# Side-chain substitutions in a minibinder against a putative pterin-4-alpha-carbinolamine dehydratase

A protein surface that mixes hydrophobic and charged groups poses a double problem: a binder must shield the former from water without stranding the latter. The site considered here, on a putative pterin-4-alpha-carbinolamine dehydratase from Micrococcaceae, spreads such a mixture across a helix, a strand and adjoining loops.

The target sequence is: MSPDEVLNTEELERNLQRLPGWSYEAGTLRTRVACASAQQAIDLFAEIAELAQQAEHHPDVDWRFDKLLIALTSHDVGGKITARDVALAQQISHAVLAAQADLG

The starting design, a helical minibinder of 82 residues, is: SKEEDRKRLEIYLDFFMDFLEKKLTEALEKRRFDLLEYIIRLFKNFKKEVVEENPDNKAVKKFRVKFNKFIDDIERRMRELQ

Predicted starting complex, target first:
């Protein structure tokens, strides 16, 4: 599947089952990361920024002290979910869990 | 207390500026302009929210000045390298 291919409803539902801690609404994948400290949140943000750069796909991140609010959508296809969104969400989940922060 | 909250925010904002300065300077030196633009956009949103939530806070006013000066410098240097 091309990374730019828009997911249909069945594909999205299937991928969401493999993305615990993420939710979907109106073309956007969302999660909340709760860290043990503001320092951990900043370190994790830095890792997420590197993942976004490597993926050439950039989430919106809202930074609240020890929490990150993360939103993913593909603006270039009208605010829909593509395989690129799902892949980056998976990478973010792995980074969050490896940092022992709470996803969801 | 208000004084404790102000000091906590000041410490957080100082730490945030140190991180920002390090990351943006590194990205600029490596000519990672797409990463720079992404991080600058996120940090401008963060600054806007902090200022809106804390319009009269002394630490926030200091942070805004330092942030704007640093970002202006980075953006100027980006233009010079592009």
């Amino acid at each position: 599947m091309s990374p730019d291919e828009v997911l249909n409803t069945e594909e999205l539902e299937r991928n969401l089952q493999r993305l615990p801690g993420w939710s979907y609404e109106a073309g956007t994948l969302r999660t909340r990361v709760a860290c043990a400290s503001a320092q951990q949140a900043i370190d994790l943000f830095a890792e997420i920024a590197e993942l976004a750069q490597q993926a050439e796909h950039h989430p919106d991140v809202d930074w609240r002290f020890d929490k990150l609010l993360i939103a993913l959508t593909s603006h270039d296809v009208g605010g829909k979910i593509t395989a690129r969104d799902v892949a980056l969400a998976q990478q973010i989940s792995h980074a969050v869990l490896a940092a022992q922060a709470d996803l969801g | 207390s208000k004084e404790e909250d102000r000091k906590r925010l000041e410490i957080y904002l100082d730490f945030f500026m140190d991180f920002l300065e390090k990351k943006l300077t590194e990205a600029l030196e490596k000519r990672r302009f797409d990463l720079l633009e992404y991080i600058i956009r996120l940090f401008k949103n963060f600054k806007k929210e902090v200022v809106e939530e804390n319009p009269d806070n002394k630490a926030v006013k200091k942070f805004r000045v330092k942030f704007n000066k640093f970002i202006d410098d980075i953006e100027r240097r980006m233009r010079e390298l592009q």

All structures and binding changes described here are computational predictions rather than observations. Each step modifies the best design so far, called the parent sequence. Residues belong to the binder unless identified as the target's.

## Step 1: Y38->S

Checked in silico, Y38->S looks like a downgrade. Serine removes an aromatic ring from helix 2, but neither design can be placed reliably on the target, so contacts cannot explain the result. The starting design remains the parent sequence.

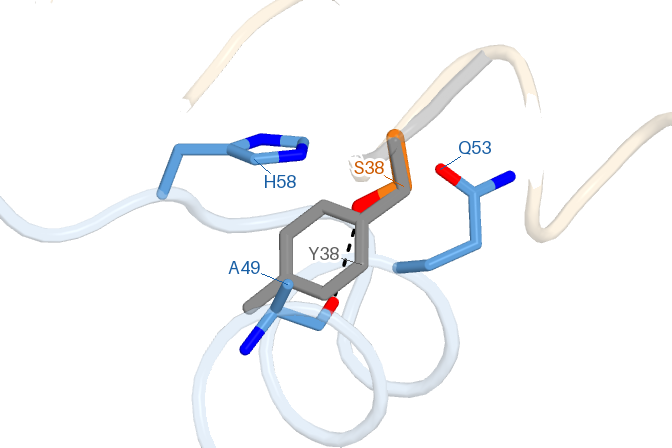
Y38->S near target A49, Q53 and H58, with the old binder laid onto the new pose, the old side chain gray, the new one orange and target residues blue. These views use one predicted model apiece and draw its polar contacts as dashes; only those that persist from model to model count as bonds in the text.

## Step 2: R32->D

Predicted binding deteriorates after R32->D. The substitution reverses a charge in the loop between helices 1 and 2, again without a dependable pose to interpret. Arginine stays.

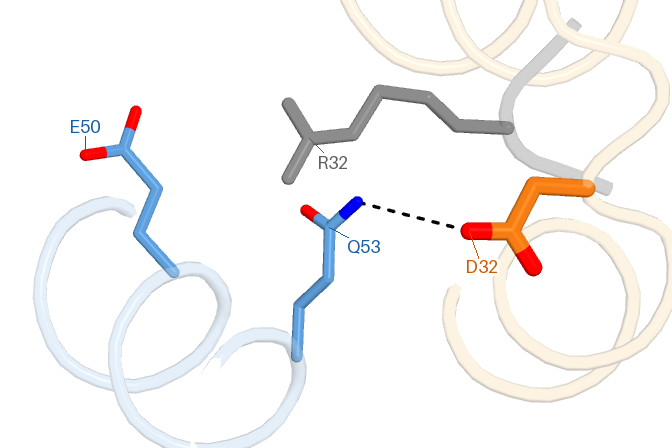
R32->D beside target E50 and Q53.

## Step 3: D5->E + D34->E + R41->H + E49->K

Binding after D5->E + D34->E + R41->H + E49->K is predicted to be far stronger. The binder now adopts a defined pose, in which K49 on helix 2 forms a salt bridge with target D62. E34 only grazes target Q53 and H58, while E5 and H41 make no consistent contact. The new charge pair is the most plausible contributor, although this step alone cannot apportion credit. All four substitutions are carried forward.

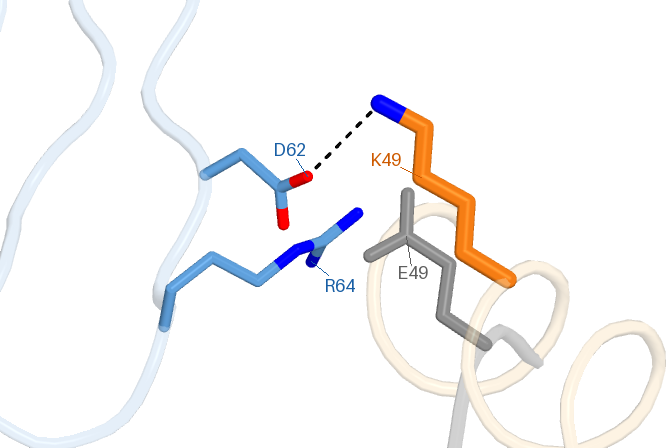
E49->K with target D62 and R64.

## Step 4: R8->A + F19->Y + L42->D + F43->M

Against the parent sequence, R8->A + F19->Y + L42->D + F43->M is predicted to bind far worse and is discarded. In the parent, R8 rests on target F65, F19 on target I42 and F45, F43 on target W63, and L42 on target F45, D60, V61 and W63. The variant has no reliable pose. Burying an aspartate at position 42, near target D60, is probably costly, but its effect is not isolated.

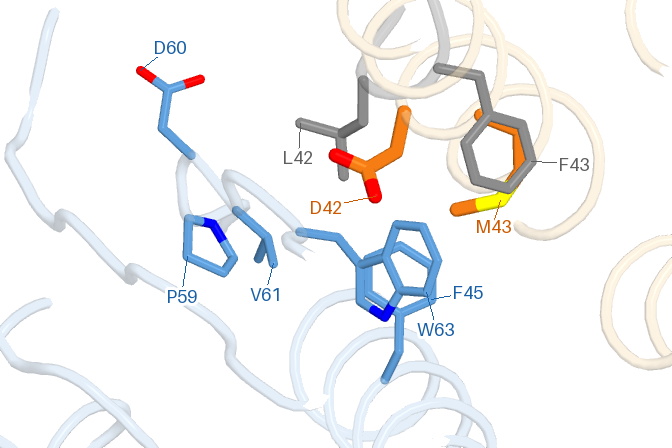
L42->D + F43->M with target F45, D60, V61 and W63.

## Step 5: K49->E

In silico, K49->E looks like a large downgrade, so lysine is retained. The salt bridge to target D62 gives way to two neighbouring carboxylates, and binder E53 loses its bridge to target R64. New contacts, including a hydrogen bond from E34 to target Q53, evidently do not compensate. This single reversal supports a substantial role for K49 in step 3.

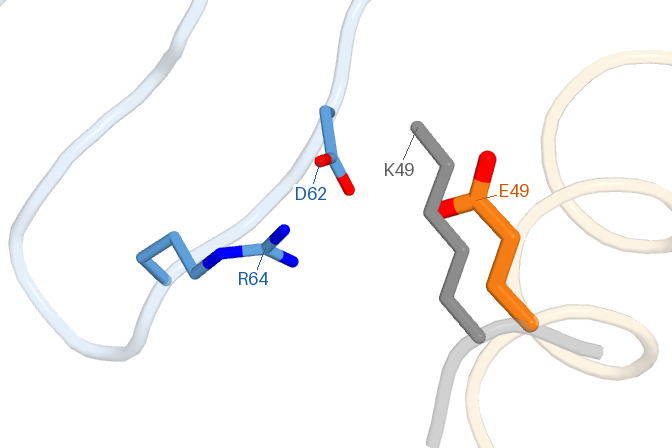
K49->E beside target D62 and R64.

## Step 6: L42->V

Modelled binding deteriorates sharply after L42->V. Leucine reaches from helix 2 to target F45 and to D60, V61 and W63 on the target strand, whereas valine keeps only target F45. The shorter side chain apparently cannot span the gap, despite added packing by its neighbours. Leucine stays.

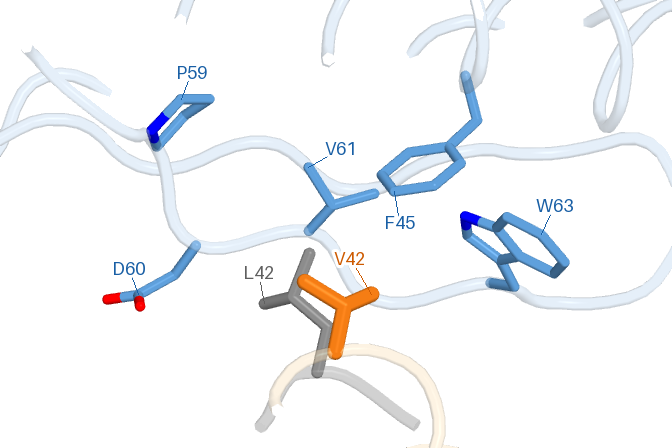
L42->V among target F45, D60, V61 and W63.

## Step 7: E34->G + Y38->W + K49->E + D73->E

Computed binding after E34->G + Y38->W + K49->E + D73->E is far weaker, and the set is dropped. W38 preserves the tyrosine's packing and a hydrogen bond to the backbone of target P59, while adding target F45 and A52. Position 34 remains marginal and position 73 has no stable contact. E49 again faces target D62, which could account for the loss as in step 5, so tryptophan cannot be judged separately.

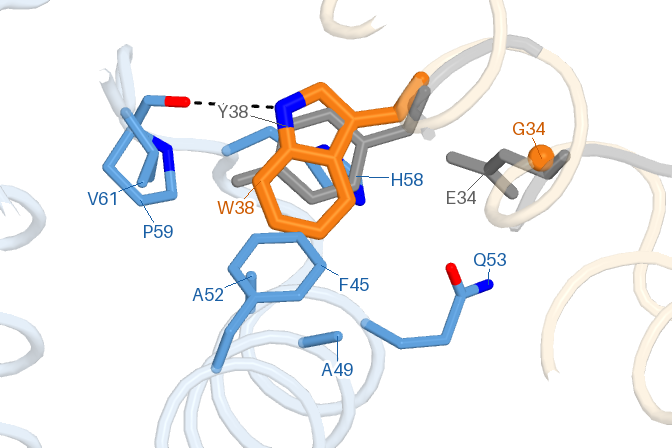
Y38->W + E34->G with target F45, A49, A52, Q53, H58 and P59.

## Step 8: F15->Y

Relative to the parent sequence, F15->Y is expected to bind far worse and is not kept. Phenylalanine on helix 1 lies against target A38, Q39 and I42, which tyrosine only brushes. Y38 also loses its packing on target P59, and E53 its bridge to target R64. The added hydroxyl may be hard to accommodate, shifting the wider interface.

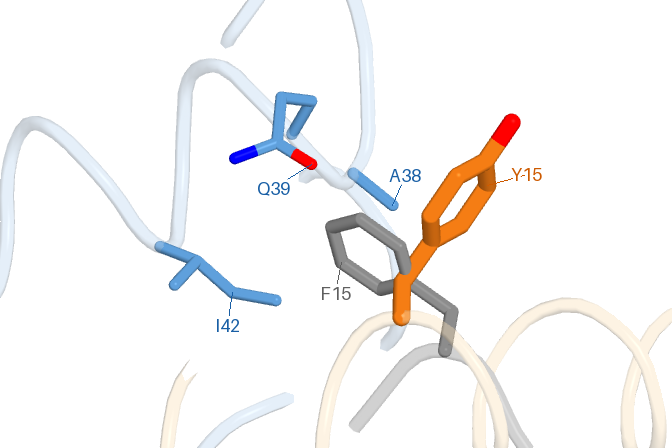
F15->Y beside target A38, Q39 and I42.

## Step 9: F15->I

Evaluated computationally, F15->I looks like an upgrade. Of the ring's former partners, isoleucine retains only target Q39, while Y38 gains contact with target F45. Taken with the tyrosine result, this suggests that a compact nonpolar residue lets the rest of the binder settle better. I15 enters the parent sequence.

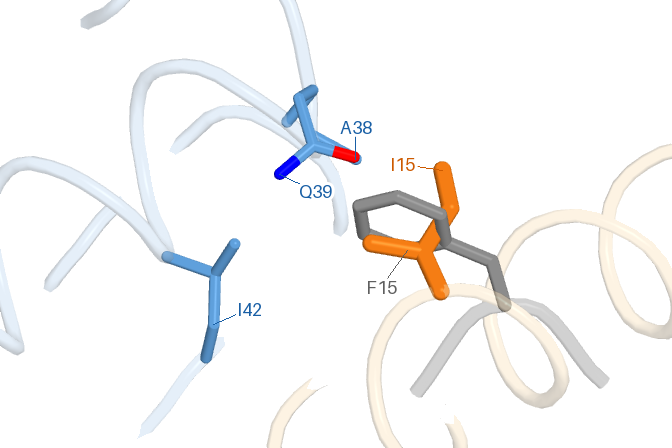
F15->I beside target A38, Q39 and I42.

## Step 10: Y12->I + I15->N + Y38->M + F46->V

After Y12->I + I15->N + Y38->M + F46->V, predicted binding deteriorates greatly, and the parent stands. No trustworthy pose remains. In the parent, Y12 and Y38 hydrogen-bond to the backbones of target F65 and P59, respectively, I15 meets target Q39, and F46 meets target W63. Removing three rings while making position 15 polar probably strips away too much packing, though no single cause can be assigned.

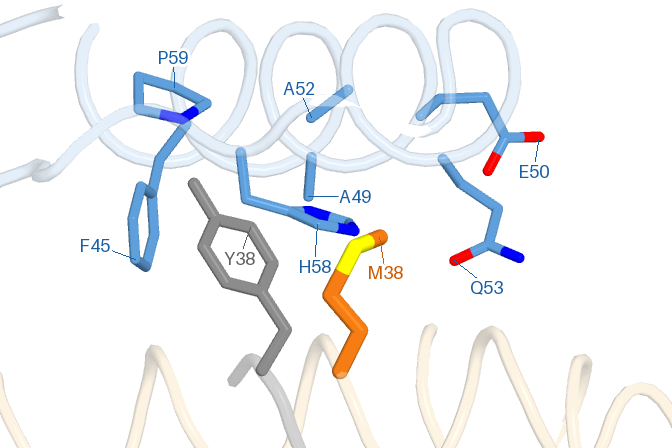
Y38->M with target F45, A49, H58 and P59.

## Step 11: F46->R

Binding after F46->R is predicted to be stronger, and arginine is carried forward. This helix 2 position exchanges packing on target W63 for a salt bridge with target D62, despite the like charge of target R64 nearby. Y12 and I15 now contact target W63, although Y12 loses its hydrogen bond to target F65. The likely benefit is an added charge pair while other residues cover the tryptophan.

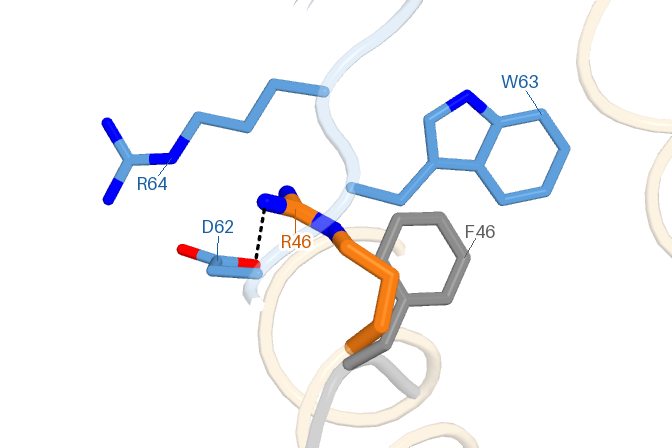
F46->R with target D62, W63 and R64.

## Step 12: F43->M

Compared with the parent sequence, F43->M binds about equally well in the model. Methionine keeps target F45 and W63 but loses target I42, with some rearrangement of packing along helix 2. A flexible hydrophobic chain seems an adequate replacement for the ring, but offers no advantage, so F43 stays.

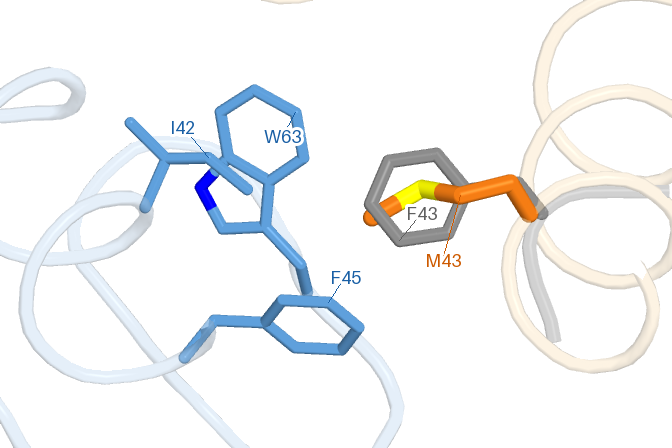
F43->M among target I42, F45 and W63.

## Step 13: K49->E

Checked in silico on the present parent, K49->E looks neutral. Lysine pairs with target D62 and lies near target R64; glutamate instead pairs with that arginine and lies near the aspartate. R46 trades its own bridge for a hydrogen bond to the backbone of target W63. Unlike in step 5, glutamate finds a compensating partner, which may explain why it is now tolerated. K49 is retained.

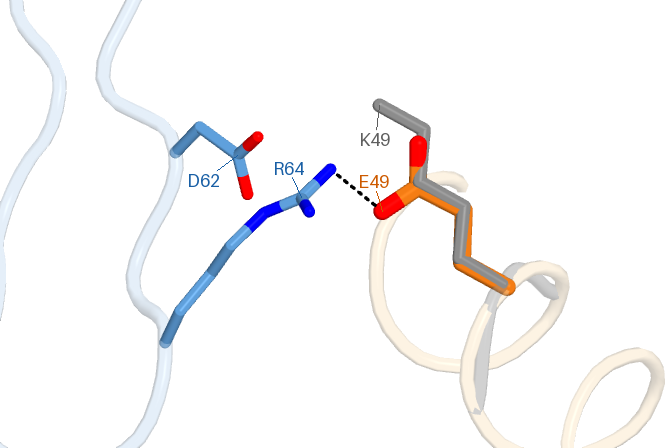
K49->E with target D62 and R64.

## Step 14: F19->M

Computed binding deteriorates markedly after F19->M, and the substitution is rejected. From helix 1, phenylalanine covers target I42, F45 and A46, whereas methionine contacts target Q39 and I42. The salt bridge from K23 to target E50 and the contact of L9 with target F65 also disappear. A broad ring may be needed to seat this helix.

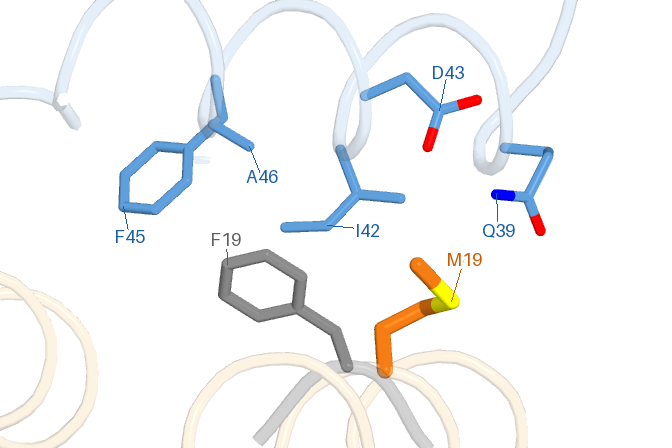
F19->M near target Q39, I42, F45 and A46.

## Step 15: F19->W

Predicted binding after F19->W is about the same. Tryptophan covers target I42, F45 and A46 just as phenylalanine does, although I15 loses contact with target A38. This fits a preference for an aromatic face, with no reward for extra bulk. F19 stays.

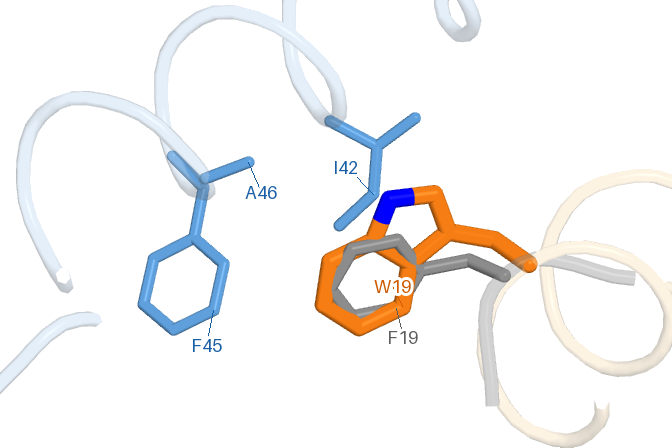
F19->W with target I42, F45 and A46.

## Step 16: R8->G + Y12->Q + L35->S + L42->F

Against the parent sequence, R8->G + Y12->Q + L35->S + L42->F is predicted to bind far worse and is discarded. In the parent, R8 engages target F65 and D66, Y12 target W63 and F65, L35 target Q53, and L42 target F45. The variant cannot be placed with confidence. Lost packing, a helix loosened by glycine and crowding at position 42 are all possible causes, which this step cannot separate.

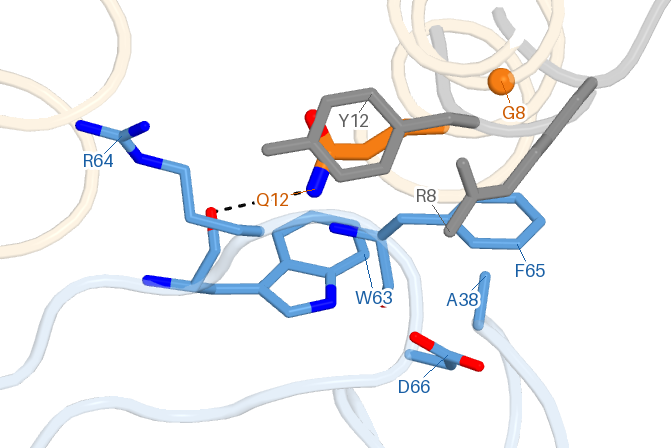
Y12->Q + R8->G with target W63, R64, F65 and D66.

## The resulting design and what the target favors

The best design overall arises in step 11 and carries D5->E + F15->I + D34->E + R41->H + F46->R + E49->K. It has a confidently modelled interface and is predicted to bind far better than the start.

Its sequence is: SKEEERKRLEIYLDIFMDFLEKKLTEALEKRRFELLEYIIHLFKNRKKKVVEENPDNKAVKKFRVKFNKFIDDIERRMRELQ

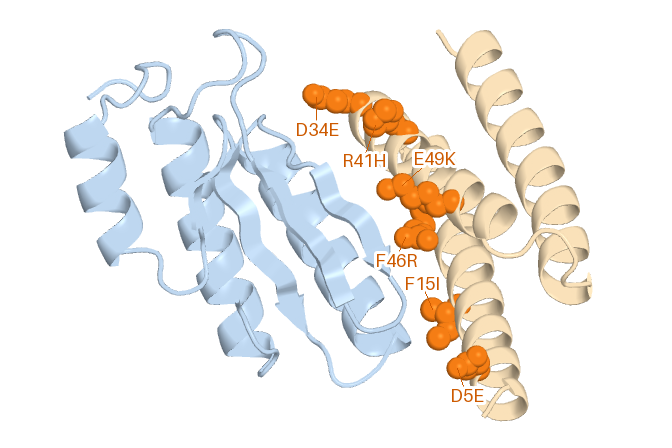
The final complex, with the target pale blue, the binder pale orange and side chains that differ from the start as orange spheres.

The predictions favor a hydrophobic centre, built from binder helices 1 and 2, over target I42, F45 and W63. They prefer phenylalanine or tryptophan at position 19, compact isoleucine at 15 and the reach of leucine at 42, while position 43 accepts phenylalanine or methionine. Y12 and Y38 flank this centre, combining ring packing with hydrogen bonds to the backbones of target W63 and P59, although neither is varied alone in a well-defined complex.

Around the centre, the predictions favor complementary charge. R46 and K49 pair with target D62, and the model also places R8 against target D66 and K23 and R32 against target E50. They disfavor tyrosine at 15, methionine at 19, valine at 42 and, in the starting design, aspartate at 32 or serine at 38. Glutamate at 49 depends on context: it is costly beside target D62 when uncompensated, but tolerated in the R46 background, where it pairs with target R64.